Scientist: The target is a DUF2750 domain-containing protein from Pseudoalteromonas: MNNSNDIEIESQLDSFCEQVREQQTLWLLSAPDGGVASVTSAYDDNKDVLLLWHSEALAQKQCVNEWQDYTAIDISLSEYFDELAPALHDDGVWVGVNWAEGACSELSAQSLVNALTD

The starting design is a 93-residue minibinder: MSFIETLDEIAEELERLMERASPRLREKLDKLYLIVEIFRSIARRRRERERRGGDRESRYYRSSKEHRKEALKFLRRRLRALLREIEEEEEQQ

Where do they meet?

Colleague: The binder's second and third helices cover a hydrophobic patch, including target V36, L50, I73, L84 and A87, bordered by the target's acidic D48, E79, E83, D90 and D91. These structures are modelled, so every binding effect is a prediction rather than a measurement. Each trial changes the template, our best binder so far.

Scientist: Binder E37, in helix 2, rests against target G34. Does E37N render the binder less effective at binding?

Colleague: No, it's predicted to be about equally effective, so the template stays. Asparagine still meets G34, suggesting this contact needs no charge.

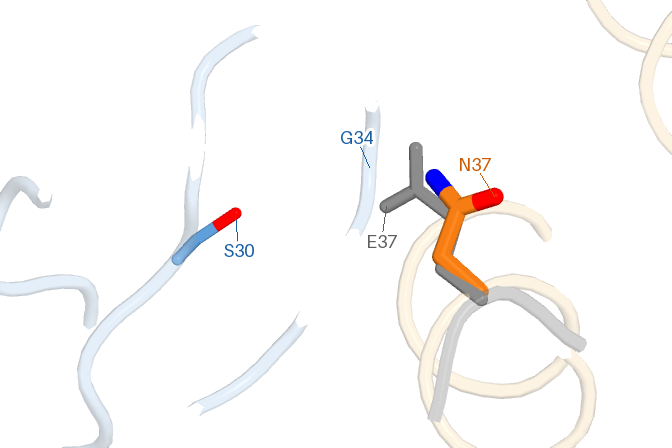
E37N near target S30 and G34, with the old side chain gray, the new one orange and target residues blue. Each close-up shows one of several predicted models, with close polar atoms joined by dashes; the text goes by what most predictions agree on, which may be fewer bonds.

Scientist: K31, in helix 2, forms a salt bridge with target E79. Does K31V reduce affinity?

Colleague: No, predicted affinity rises sharply, and this becomes the template. Valine lies against target E79 and E83, while binder I35 gains target A87. Compact nonpolar packing may be worth more here than a flexible lysine's salt bridge.

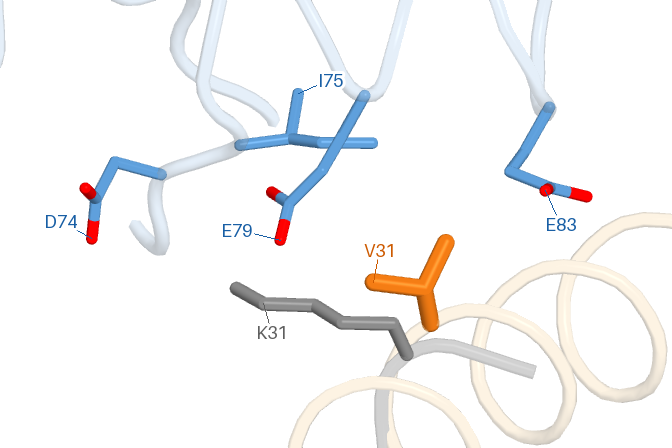
K31V beside target D74, I75, E79 and E83.

Scientist: Further along helix 2, R45 hydrogen-bonds to target S38 and T40, and R46 pairs with target D48 and D91. Would R45Q+R46N hurt how the binder sticks?

Colleague: Yes, it's predicted to hurt badly. Glutamine keeps a hydrogen bond to S38 and asparagine makes one to D48, but the salt bridges vanish. Shorter, neutral side chains probably serve this acidic area poorly, though I can't divide the blame.

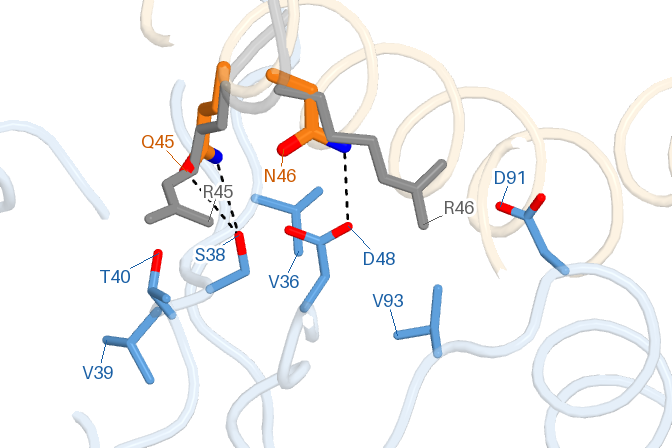
R45Q+R46N with target S38, T40, D48 and D91.

Scientist: In mid-helix 2, I38 touches target V36 and L50, and F39 touches target A87 and D91. Does I38M+F39N make binding less effective?

Colleague: Yes, far less in the prediction, which gives no reliable binding arrangement. Trading a branched side chain for a flexible one, and an aromatic ring for a polar amide, plausibly disrupts the hydrophobic centre.

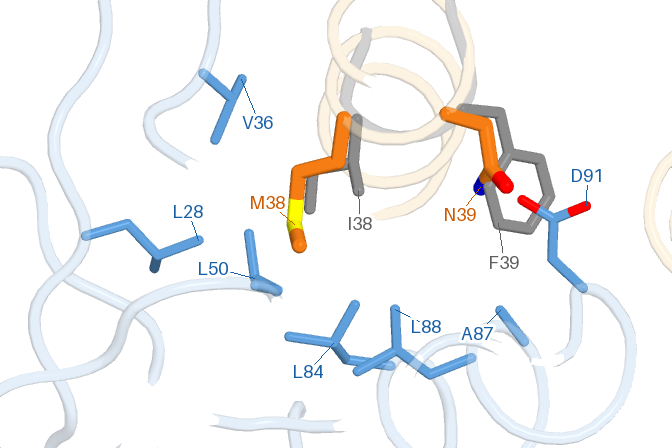
I38M+F39N laid onto the earlier design's pose, near target V36, L50, A87 and D91.

Scientist: Take I38 again, with helix 3's E70, which lies against target D90. Does I38V+E70R lower affinity?

Colleague: Yes, computed affinity falls. Both keep their partners, so the contacts don't explain it. Valine may fill the space less well, but neither change is tested alone.

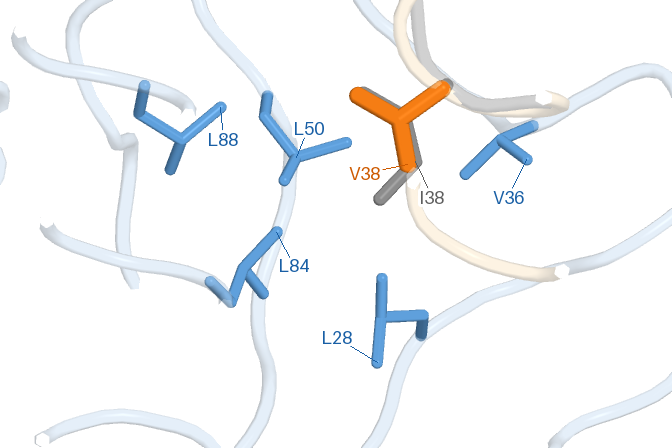
I38V among target L28, V36, L50, L84 and L88.

Scientist: I35 in helix 2 contacts target E83, L84 and A87. Y60 in helix 3 touches target N46 and hydrogen-bonds to target D48. Would I35E+Y60R hurt?

Colleague: Yes, severely, by prediction, and the binder can't be placed with confidence. I suspect the cost of burying glutamate beside E83, though losing the tyrosine could contribute.

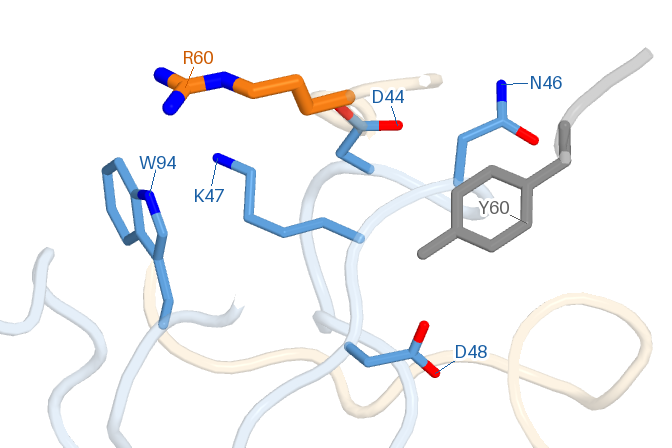
Y60R laid onto the earlier design's pose, near target N46, K47, D48 and W94.

Scientist: V31 sits against target E79 and E83, and F39 against target A87 and D91. Does V31Q+F39L leave the binder less effective?

Colleague: Yes, modelled binding is weaker. Glutamine retains only E79, leucine only D91, and binder I35 also loses A87. Thinner coverage of that target helix is a likely cause.

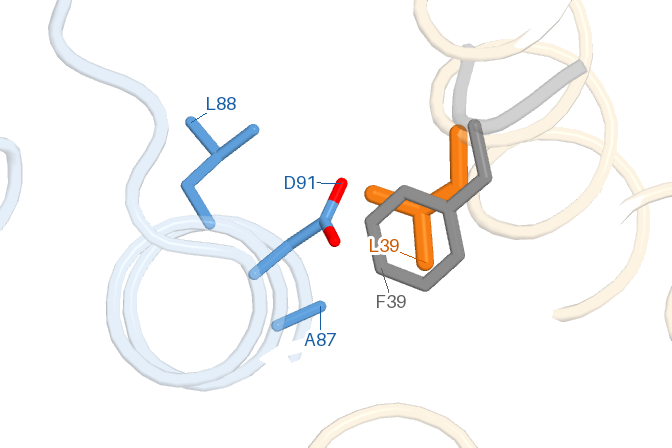
F39L beside target A87, L88 and D91.

Scientist: R46 bridges to target D48 and D91, and helix 3's R78 to target E83. Does R46T+R78E reduce affinity?

Colleague: Yes, expected affinity drops steeply. Threonine only grazes D48, and the new glutamate puts negative charge near E83. Lost attraction and added repulsion could both matter.

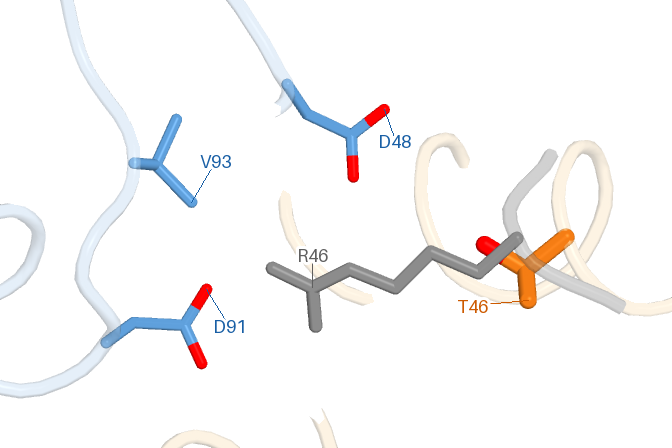
R46T near target D48, D91 and V93.

Scientist: F3 in helix 1 just brushes target D91, while L34 in helix 2 leans on target I73. Would F3M+L34D hurt binding?

Colleague: Yes, it should hurt a great deal, according to the model. Methionine remains marginal, and aspartate has no lasting target contact. A short, charged side chain facing a hydrophobic strand is the likelier culprit.

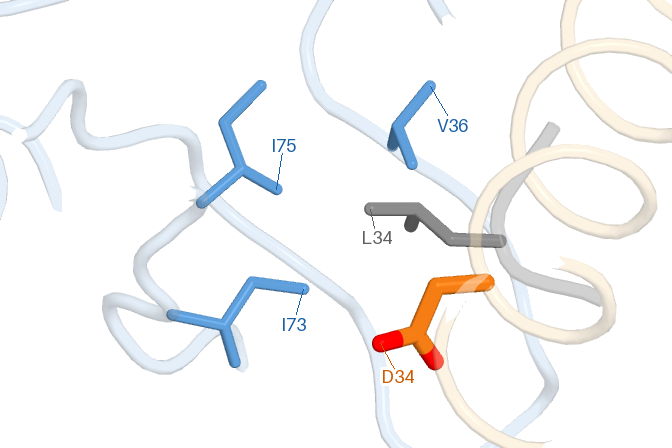
L34D near target V36, I73 and I75.

Scientist: What about that same contact with target I73 and a nonpolar replacement? Does L34V alone make the binder less effective?

Colleague: Yes, predicted binding is much weaker. Valine touches both I73 and target L28, so the contacts offer little explanation. Leucine's longer shape may fit better, and it favors a helix more than valine or aspartate does.

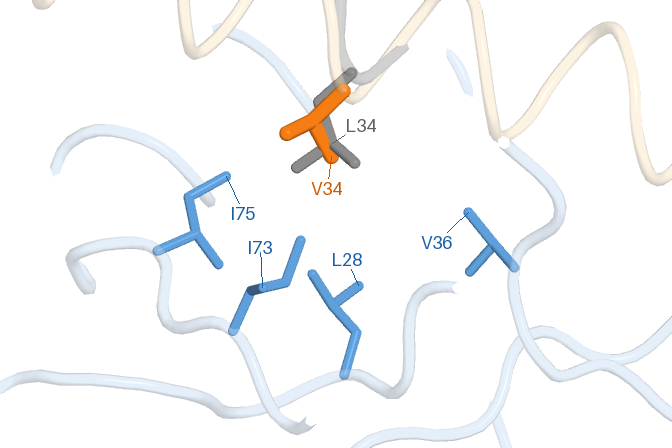
L34V with target L28, V36, I73 and I75.

Scientist: Neither D55, in a binder loop, nor S63, in helix 3, consistently touches the target. Does D55N+S63E reduce affinity?

Colleague: No, affinity seems to increase in the prediction, and both changes join the template. Neither new residue makes a lasting contact either, so the interface doesn't explain the gain. An effect on the binder's own fold is possible.

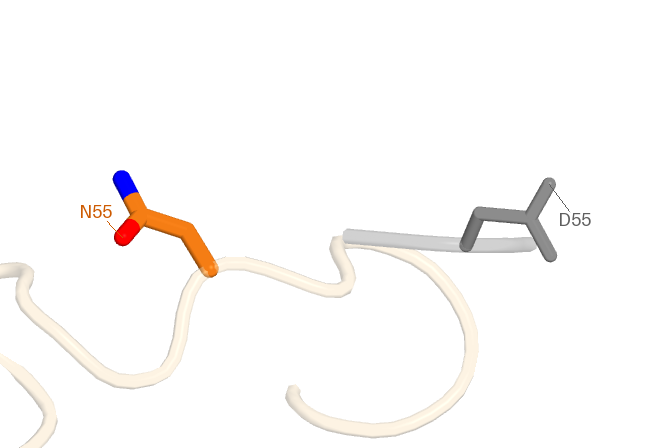
D55N, with the old binder laid onto the new pose and no target residue close enough to draw.

Scientist: F39 covers target A87 and D91, and I42, a turn along, meets target D48 and V93. Would F39S+I42D hurt?

Colleague: Yes, the predicted damage is large, with no dependable bound arrangement. The pair removes hydrophobic bulk and would put an acid near D48, and either could be costly.

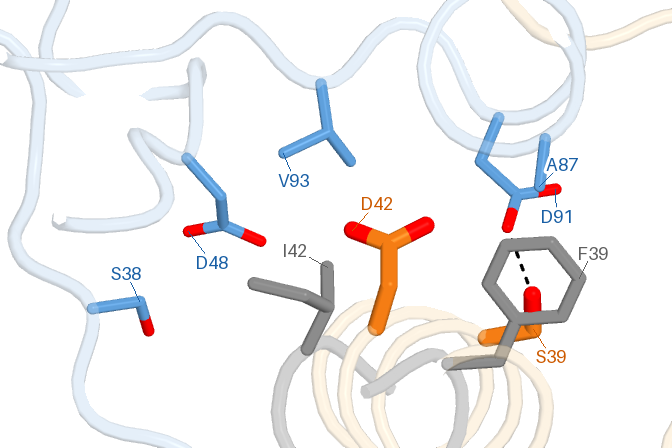
F39S+I42D near target D48, A87, D91 and V93.

Scientist: S41 in helix 2 touches target V36 and hydrogen-bonds to its backbone. Does S41T render the binder less effective?

Colleague: No, it's modelled as about equally effective, and the template keeps serine. Threonine preserves the backbone bond, presumably because it also carries a hydroxyl.

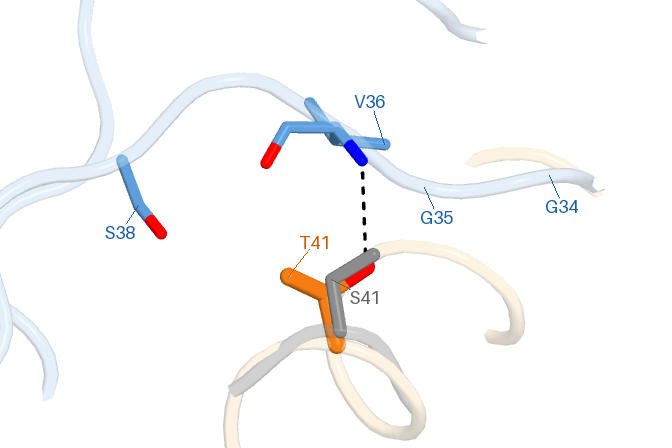
S41T beside target G34, G35, V36 and S38.

Scientist: E27 in helix 2 has no regular target partner, and E70 sits against the like-charged target D90. Does E27R+E70R lower affinity?

Colleague: No, computed affinity rises, and the template takes both. R27 forms a salt bridge with target E79 and hydrogen-bonds to target D74's backbone, while R70 bonds to D90's backbone. Replacing acids with arginines probably suits this acidic rim. E70R also appeared in the weaker pair with I38V, so its own contribution is uncertain.

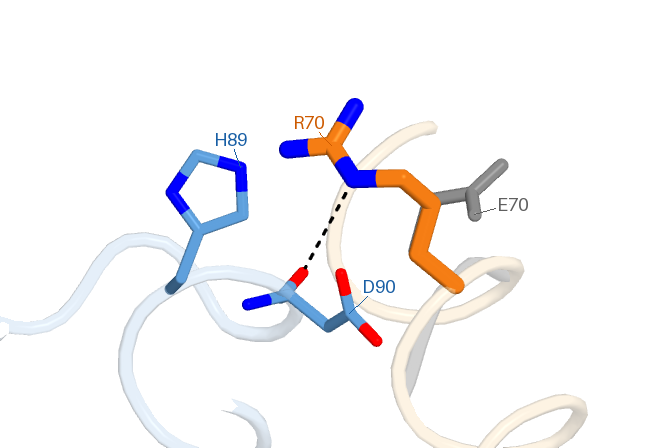
E70R beside target H89 and D90.

Scientist: In this template, S41 still bonds to target V36's backbone. Would S41T hurt now?

Colleague: No, again there's no real predicted effect. The bond persists with either hydroxyl side chain, and serine stays.

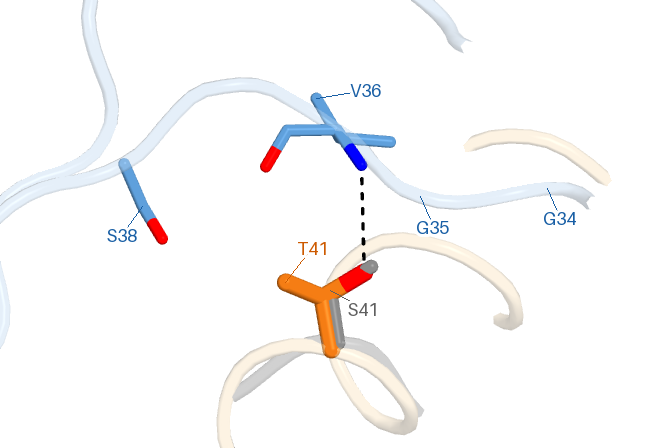
S41T in the updated template, near target G34, G35, V36 and S38.

Scientist: I35 spans target E83, L84 and A87, and helix 3's A71 meets target D91. Does I35T+A71V make binding less effective?

Colleague: Yes, far less, the model predicts. Threonine only skims L84 and A87, and valine leaves D91 for a faint contact with A87. Position 35 probably needs hydrophobic bulk, consistent with the I35E pair, though the larger valine may also disturb the fit.

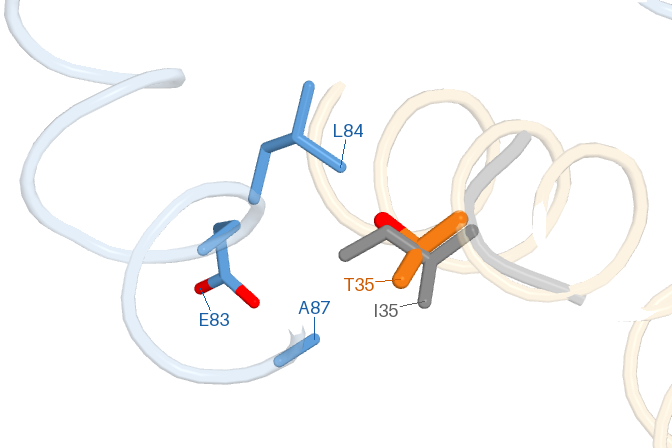
I35T against target E83, L84 and A87.

Scientist: R27 holds target E79 and the backbone of target D74, while F39 lies on target A87 and D91. Does R27F+F39Y reduce affinity?

Colleague: Yes, predicted affinity decreases. Phenylalanine touches E79 but loses the salt bridge and backbone bond. Tyrosine keeps the ring's contacts and adds a hydrogen bond to A87's backbone. That points toward the lost arginine, without clearing tyrosine.

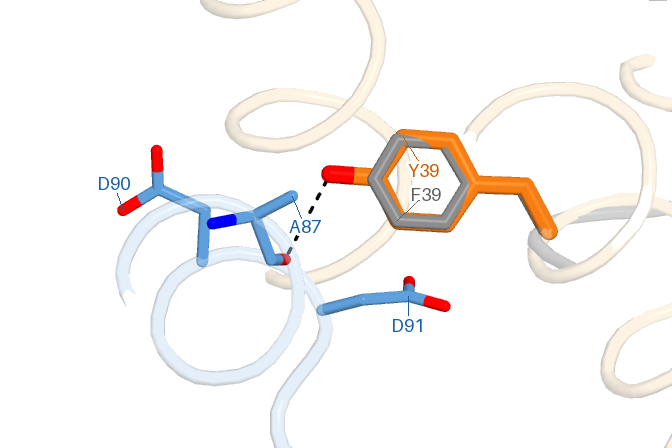
F39Y beside target A87, D90 and D91.

Scientist: Which design comes out best overall?

Colleague: The one carrying E27R+K31V+D55N+S63E+E70R, with a confidently modelled interface and far better predicted binding than the start: MSFIETLDEIAEELERLMERASPRLRRKLDVLYLIVEIFRSIARRRRERERRGGNRESRYYRESKEHRKRALKFLRRRLRALLREIEEEEEQQ

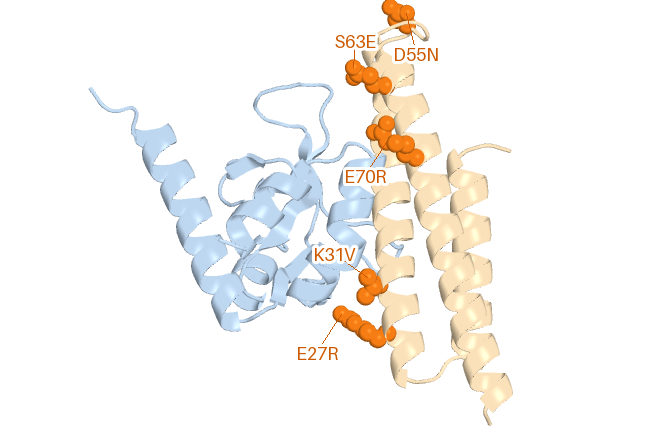
The final complex, with the target pale blue, the binder pale orange and side chains that differ from the start as orange spheres.

Scientist: So what does this target want from a binder?

Colleague: The predictions favor a closely fitted hydrophobic face on helix 2. Binder V31 covers target E79 and E83, L34 meets target L28 and I73, and I35 reaches target L84 and A87. Binder I38 sits on target V36 and L50, F39 on target A87, and I42 on target V93. Valine at 31 and leucine at 34 have the clearest support, since the evidence for the others comes from paired changes.

Around that face, they favor arginines: binder R27 toward target E79, R45 and R46 toward target D48, R46 and R70 toward target D91 and D90, and R78 toward target E83. Binder position 41 accepts serine or threonine for its backbone hydrogen bond, and 37 tolerates asparagine.

They argue against shrinking the central hydrophobic side chains or making them polar, giving up the arginines, and placing acids opposite the target's own.